# Tuning a nanobody against a DUF6894 protein

The target was a DUF6894 domain-containing protein from Methylobacteriaceae: MPHYFFDVHDGVQILDDVGQPFPDIATAKVEAMRIAAGFVCRPSHADEGGAVVIAIRDAPDSVLATVRLGFVVEC

The starting nanobody was: QVQLQESGGGLVQAGGSLRLSCAASGNILLILSMGWYRQAPGKEREFVAGIYVSGITLYADSVKGRFTISRDNAKNTVYLQMNSLKPEDTAVYYCAVLAYVSTPDSRSSLYWGQGTQVTVSS

Computed backbone of the complex, before any changes:
């Protein structure tokens, strides 16, 4: 199976140097959406709104796709 | 720092069952995947089962239908239910956890348990 790497941009940058096997990029995109949701649902985001971006890589300099999940808190 | 607490191994007769547990604790931001590898004497460590944060599961062909992996995200714990055990399943089982951790370097890291012996007698 190909390996994909998921870098997180959530106010800070978190690099994925380990990677995980997935059958294809479509499956990796679904996993990236779930990772993004995990960061959005953290308590530190509950009062501020924001965006989480996941970069999907198959090599150090090869970004295949990005997943952007944004939200706002309106009062 | 991430700590893994493994439990549930031991000696069991062929056809029997065991349930392995592995709880992760420490400066974890998010666990991407949890799983189990095993190593029998004189053999290389091999993948057994894994579960992604999405809930997608992956199994080695040799354990499909007999082993079930699950995770409890509230407890950062992975379980391996091992049924219909065979003498060939005898090995040291290692918990593996891939996580984003809260450190100055802000990188994903792969953490390994100390291993738990599973012995299946014929």
């Amino acid at each position: 199976m190909p390996h994909y790497f998921f870098d997180v941009h959530d106010g800070v940058q978190i690099l994925d140097d380990v990677g995980q096997p997935f059958p294809d990029i479509a499956t990796a995109k679904v996993e990236a959406m779930r990772i993004a949701a995990g960061f959005v649902c953290r308590p530190s985001h509950a009062d501020e709104g924001g965006a989480v971006v996941i970069a999907i890589r198959d090599a150090p300099d090869s970004v295949l796709a990005t997943v952007r999940l944004g939200f706002v808190v309106e009062c | 720092q991430v700590q893994l607490q493994e439990s549930g191994g031991g000696l069991v007769q062929a056809g029997g069952s065991l349930r392995l547990s592995c709880a992760a604790s420490g400066n974890i931001l998010l666990i991407l995947s949890m799983g189990w590898y095993r190593q029998a004497p004189g053999k290389e460590r091999e993948f057994v089962a894994g579960i992604y944060v999405s809930g997608i599961t992956l199994y080695a062909d040799s354990v499909k239908g007999r082993f079930t992996i699950s995770r409890d995200n509230a407890k950062n714990t992975v379980y391996l239910q091992m049924n219909s055990l065979k003498p060939e399943d005898t090995a040291v089982y290692y918990c593996a956890v891939l996580a984003y951790v809260s450190t100055p370097d802000s990188r994903s890291s792969l953490y390994w348990g100390q291993g738990t012996q599973v012995t299946v007698s014929s």

The site spanned a target strand around I14 and L15, the loop from D16 to F22, and a helix bearing E31, R34, I35 and F39. The binder's CDR3 ran along the strand, while CDR1 and CDR2 met the helix and loop. Numbering is sequential along each chain.

All structures and binding outcomes here were predicted by computer, not measured. Each trial changed the best design so far, called the reference, and was compared with it.

## CDR3 along the strand, CDR2 at the helix

Trial 1, S109D in CDR3, scored level with the reference. Serine and aspartate both only grazed target V18, so the new charge apparently had little to act on.

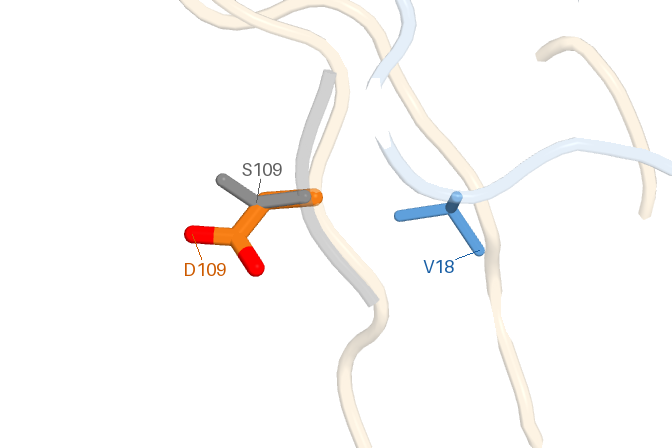
S109D beside target V18, with the old side chain gray, the new one orange and the target blue. Dashes in these pictures mark polar contacts in a single prediction; the text follows the consensus of the predictions, so the two can differ.

In trial 2, S54H in CDR2 was predicted to impair binding greatly. Serine had hydrogen-bonded to target E31 and rested against R34; with histidine, the binder could not be placed reliably. The ring may have been too large for this polar spot.

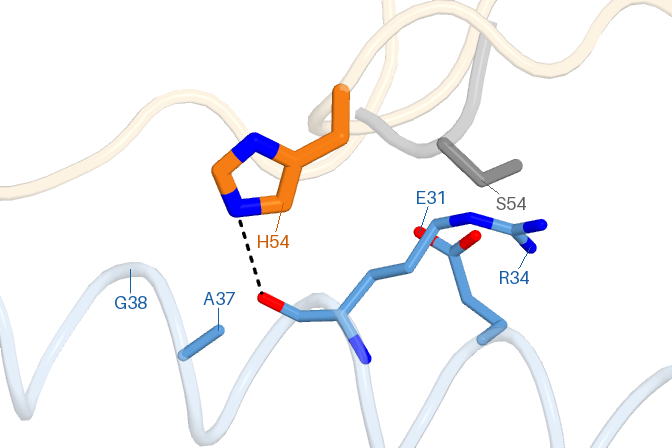
S54H with target E31, R34, A37 and G38.

Trial 3 made Y100M in CDR3 and scored below the reference. Methionine kept the packing against target V8, I14 and F39 but lost tyrosine's hydrogen bond to the F6 backbone. Binder L32 and V53 gained contact with target I35, apparently too little to offset the missing ring and hydroxyl.

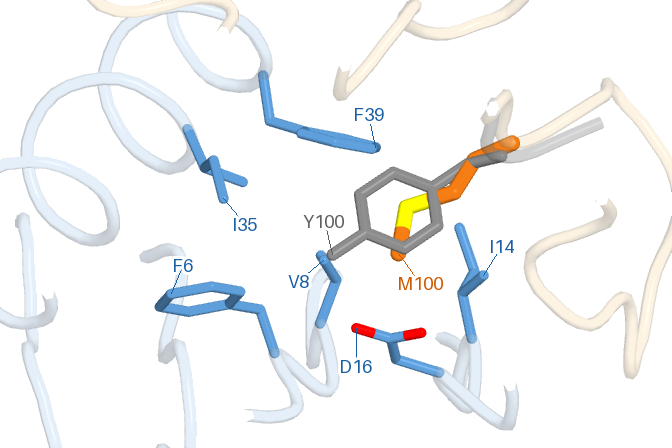
Y100M among target F6, V8, I14 and F39.

S108F, in trial 4, scored far below the reference. This CDR3 serine had paired backbone to backbone with target L15 and hydrogen-bonded to D16 and the D17 backbone. Phenylalanine left no dependable pose, probably because it put bulk where a small hydroxyl had fitted.

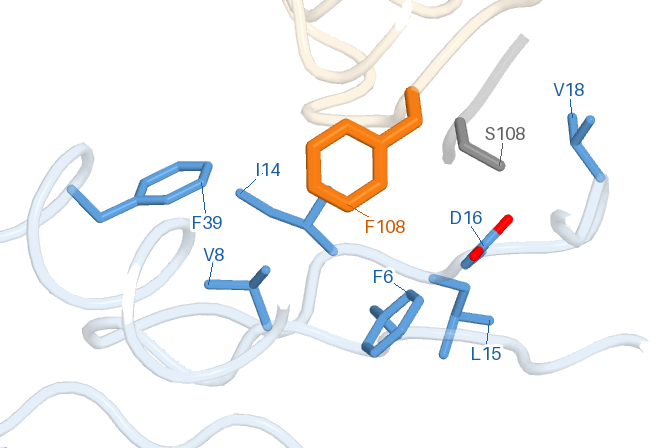
S108F near target I14, L15, D16 and V18.

Trial 5, S106Y in CDR3, was predicted to improve binding and became the reference. Tyrosine preserved the contact with target I14 and the backbone pairing with L15, and also reached V12, plausibly covering more nonpolar surface. In CDR1, the L29 backbone gained a hydrogen bond to target R42, and binder L30 met target G38.

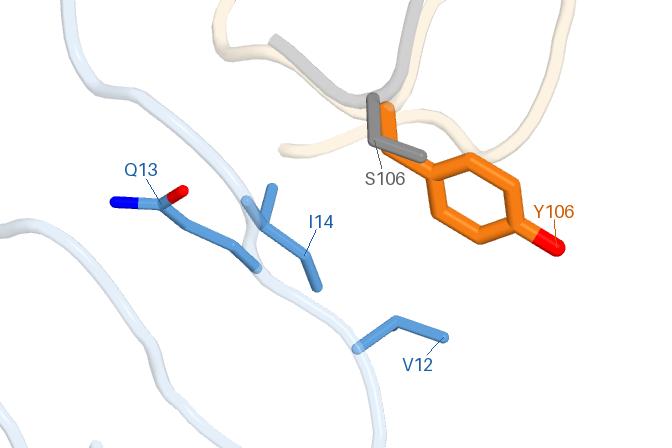
S106Y with target V12, Q13 and I14.

With Y106D, trial 6 fell far below the reference. Aspartate retained the contacts with target I14 and L15 but lost V12, and both new CDR1 contacts disappeared. A short, charged side chain seemed a poor match for this hydrophobic patch.

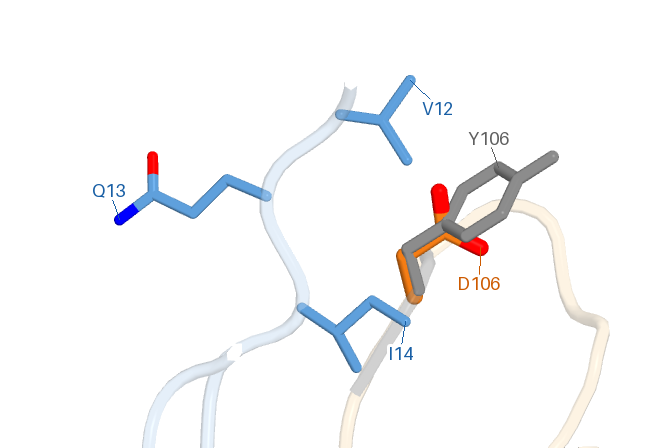
Y106D with target V12, Q13 and I14.

## The Q20 loop and its flanks

In trial 7, S33T in CDR1 scored above the reference and was carried forward. Both residues hydrogen-bonded to target Q20, so the contacts did not explain the gain. Threonine's extra methyl group may have helped orient the hydroxyl.

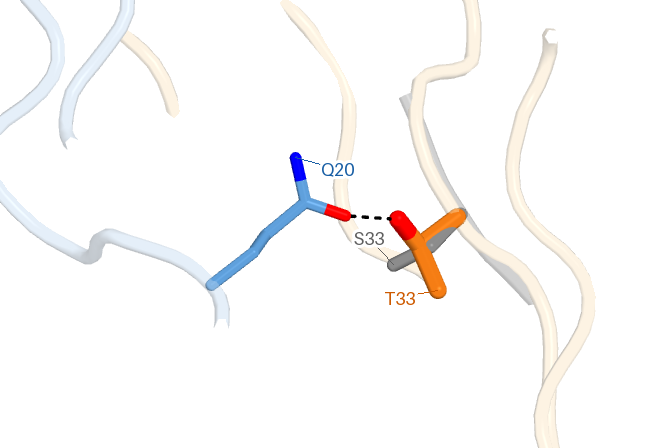
S33T beside target Q20.

Trial 8 combined L29I/L98F/V101A and was predicted to impair binding severely. Binder L29 had lain against target F39, L98 against V18 and Q20, and V101 lightly against I14. All three positions stayed hydrophobic, yet no convincing complex emerged. Shape may have mattered, though no single change could be blamed.

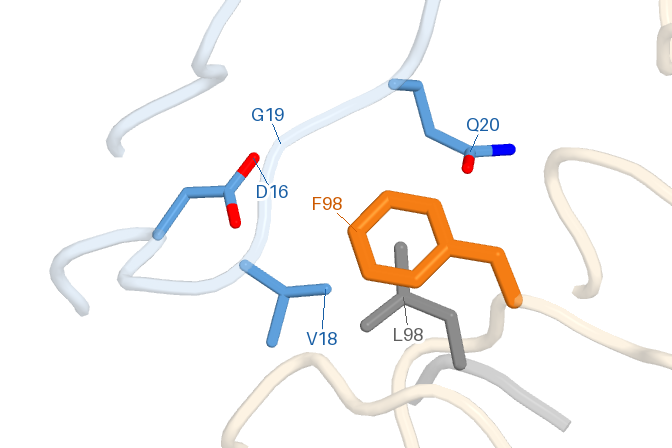
L98F with target D16, V18, G19 and Q20.

V53A/Y106R/S109R left predicted binding about unchanged in trial 9 and was not kept. Binder R106 still covered target V12 and I14, adding a salt bridge to D10 and a backbone bond to L15 that the reference now lacked. However, A53 gave up target R34, binder L29 lost target F39, and R109 only brushed target V18. Gains and losses may have cancelled.

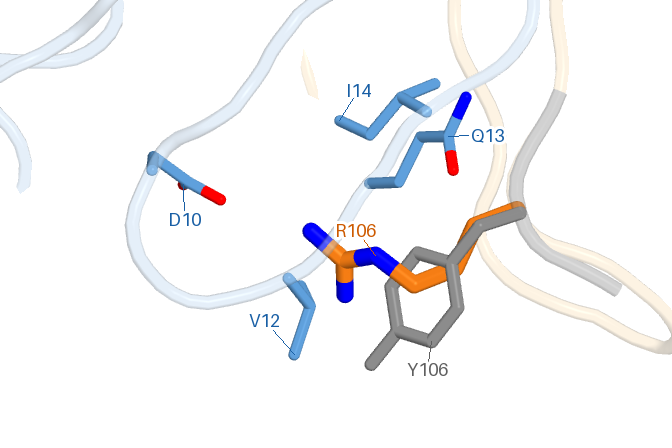
Y106R with target D10, V12, Q13 and I14.

Trial 10, T33S/I56T/L58E, scored far below the reference. Binder S33 still bonded to target Q20 but reversed an earlier favorable change. In CDR2, position 56 lost its faint contact with target T27, E58 drew back from target M1, and S54 lost part of its hold on target E31. Several losses probably added up.

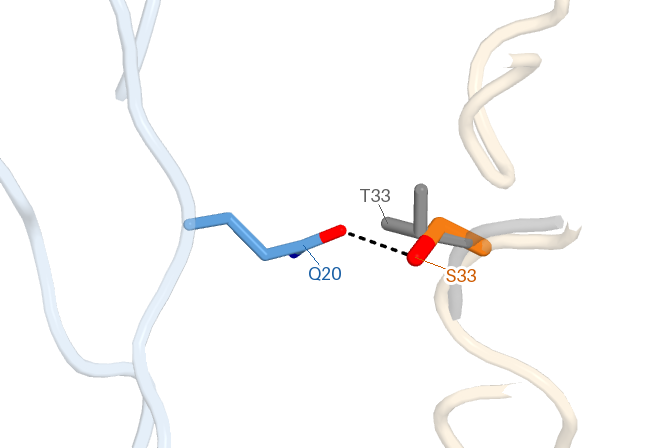
T33S beside target Q20.

## The hydrophobic patch between strand and helix

For trial 11, S54Y/Y100L/Y106T was predicted to impair binding greatly, and the binder's placement became uncertain. The changes removed the serine bonded to target E31, the tyrosine lying among V8, I14, I35 and F39, and the tyrosine covering V12. Any of these could have contributed.

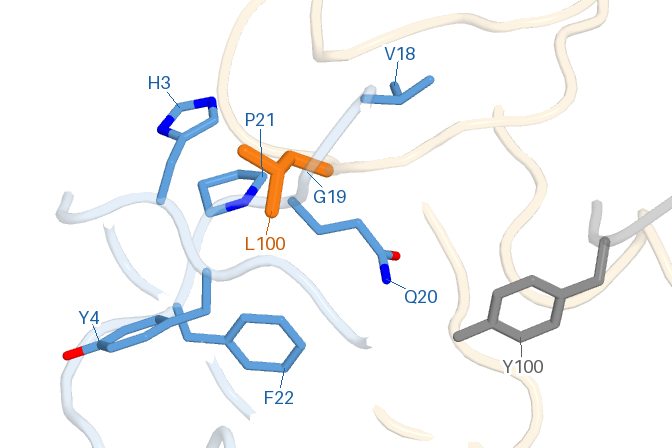
Y100L, with the variant laid onto the earlier design's pose, near target Y4, V18, Q20 and F22.

Y100F alone, in trial 12, scored far below the reference. Phenylalanine still met target V8, I14 and F39 and added D16, but lost I35 and the hydrogen bond to the F6 backbone. Since the side chains differ only by a hydroxyl, that group appeared to anchor the ring in this design.

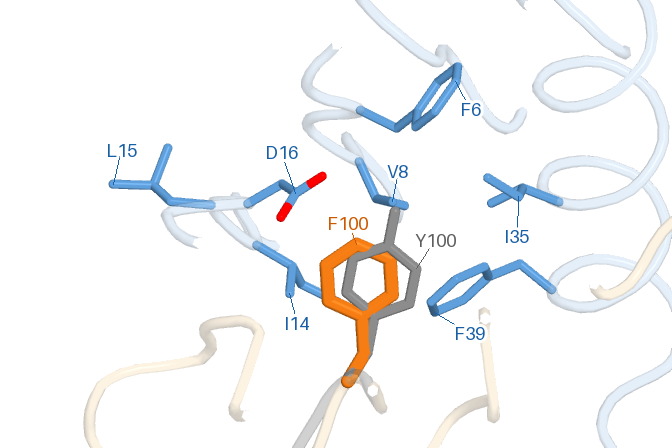
Y100F among target F6, V8, I14, D16, I35 and F39.

Trial 13 introduced Y100G and also landed far below the reference, with no trustworthy pose. Glycine offered neither a hydroxyl for target F6 nor a ring for the surrounding hydrophobic residues, and it may have loosened CDR3.

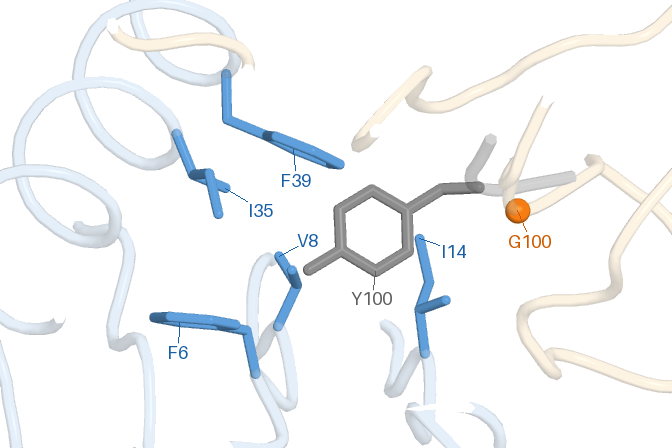
Y100G with target F6, V8, I14, I35 and F39.

## The helix face and the rim of the site

In trial 14, L29D/L30D/S54E was predicted to impair binding sharply, and the complex could not be modelled with confidence. The two leucines had together covered target I35, G38 and F39, while the serine had bonded to E31. Carboxylates would plausibly be costly to bury on that nonpolar surface and repelled by E31, though these effects were not separated.

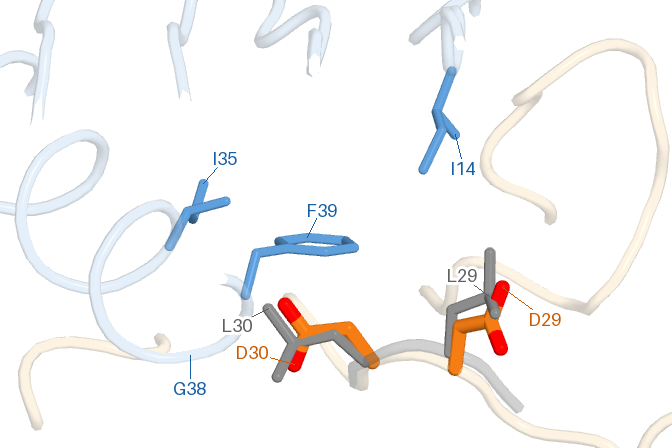
L30D and L29D, with the variant laid onto the earlier design's pose, near target I14, I35, G38 and F39.

Trial 15, V53W in CDR2, scored about even with the reference and was set aside. Tryptophan kept the contacts with target E31 and R34, hydrogen-bonded to the R34 backbone, and spread over I35 and G38. Binder L30 and Y100 both lost target I35, however, so the large ring may have mostly replaced contacts its neighbors already made.

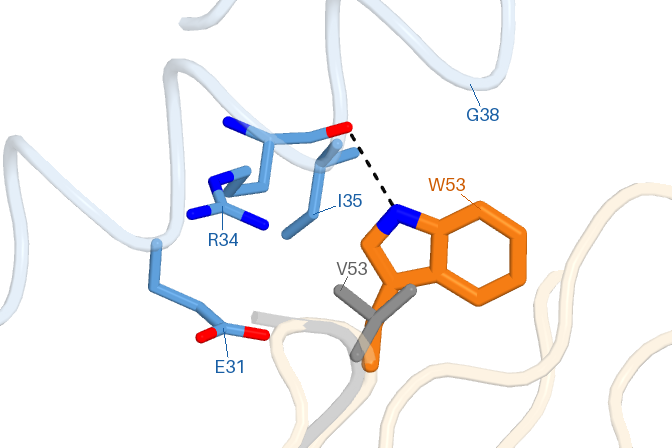
V53W with target E31, R34, I35 and G38.

On its own in trial 16, L58E in CDR2 was predicted to impair binding. Leucine had rested on target M1, whereas glutamate only skimmed M1 and P21, and binder V53 lost target R34. The methionine seemed to favor a nonpolar partner, which may also explain part of trial 10.

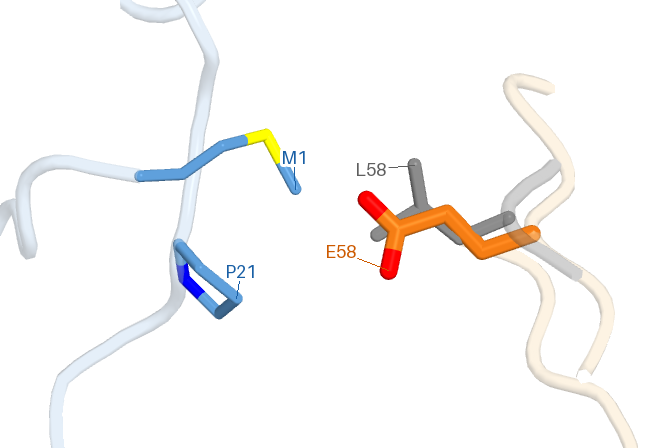
L58E with target M1 and P21.

Trial 17 made L29F/Y52M/V53L and scored far below the reference, leaving the pose unresolved. Binder Y52 had nestled among target Q20, F22 and E31 and hydrogen-bonded to the P21 backbone, a bond methionine could not supply. That loss was a plausible cause, but the accompanying changes facing target F39 and R34 could also have mattered.

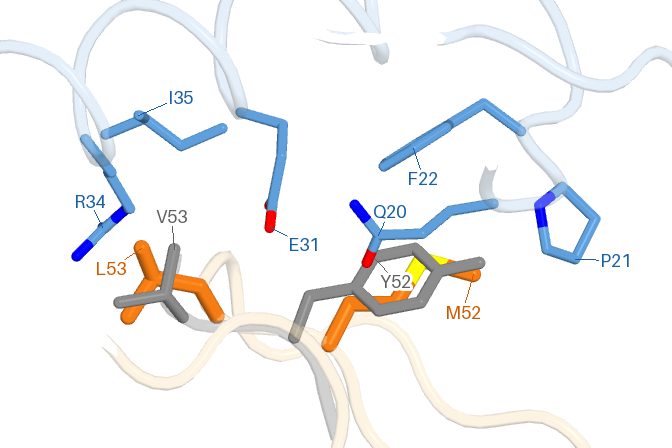
Y52M and V53L with target Q20, P21, F22, E31 and R34.

## Across the strand and helix

Y106I, in trial 18, was predicted to impair binding greatly. Isoleucine touched target I14 but not V12, and binder Y100 lost target I35. Serine and aspartate had also fallen short of V12, whereas tyrosine and arginine had reached it, suggesting that length mattered more here than hydrophobicity alone.

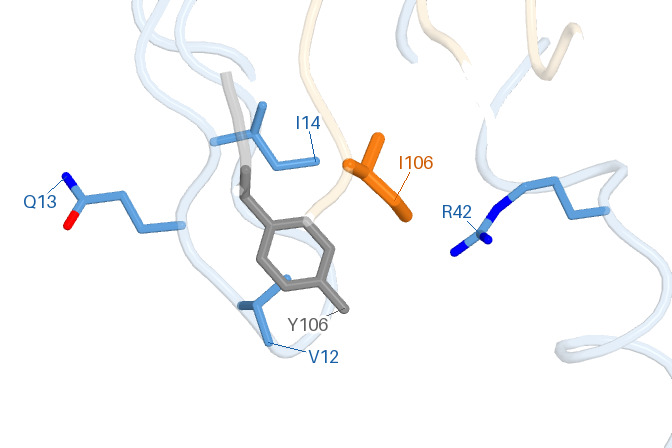
Y106I with target V12, Q13, I14 and R42.

Trial 19 combined V53W/Y100F/S109R, scored above the reference and replaced it. Binder W53 again added a bond to the target's R34 backbone and covered I35 and G38. F100 lost the hydroxyl bond and the contact with target I35 but settled against F6 and D16, while R109 merely grazed target V18. Elsewhere, binder L29 reached target I14, L32 met I35, and Y106 regained its backbone bond to L15.

Alone, Y100F had scored very poorly and V53W had been neutral, so the changes appeared to depend on one another. Repacking between strand and helix may have accommodated phenylalanine, but no change could be credited individually.

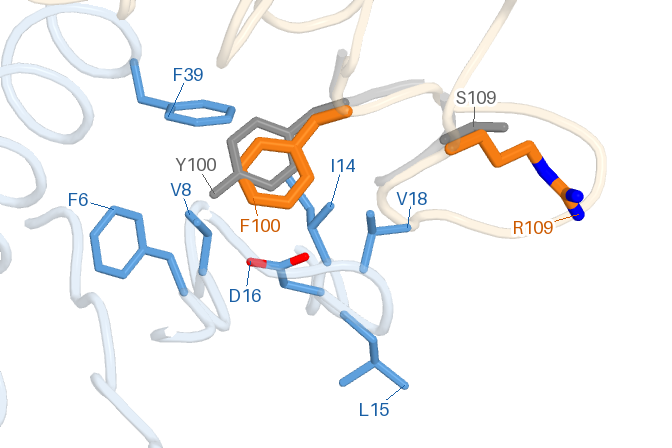
Y100F and S109R with target F6, V8, I14, D16, V18 and F39.

## The whole interface

The best design came from trial 19 and carried S33T/V53W/Y100F/S106Y/S109R. It scored far above the starting nanobody, and its interface was predicted with confidence.

Its sequence was: QVQLQESGGGLVQAGGSLRLSCAASGNILLILTMGWYRQAPGKEREFVAGIYWSGITLYADSVKGRFTISRDNAKNTVYLQMNSLKPEDTAVYYCAVLAFVSTPDYRSRLYWGQGTQVTVSS

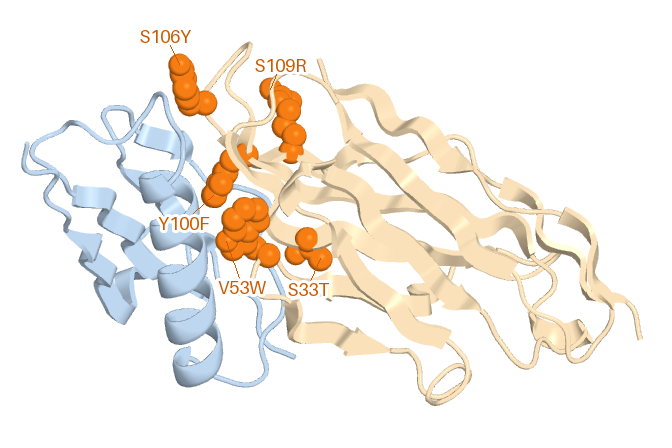
The final complex, with the target pale blue, the binder pale orange and side chains that differ from the start as orange spheres.

Along the strand, the predictions favored a CDR3 that paired its backbone with target L15. They preferred a small hydroxyl at binder position 108, beside target D16, and a side chain at 106 long enough to reach target V12, such as tyrosine. Position 100 did best with an aromatic ring among target V8, I14 and F39: tyrosine, or phenylalanine when accompanied by W53 and R109. Binder R107 formed a salt bridge with target D17 but was never varied.

Across the helix and loop, the favored binder offered leucines at 29 and 30 to the surface around target F39, at 58 to M1, and at 98 to V18. Binder T33, Y52 and S54 supplied hydrogen bonds to target Q20, P21 and E31, respectively. Positions 29, 30, 52 and 98 were changed only in combinations, so their individual needs remained less certain, while 53 and 109 accepted varied side chains.

The predictions argued against bulk at 54 or 108, short side chains at 106, loss of the ring at 100, and acidic residues facing the target's nonpolar patches.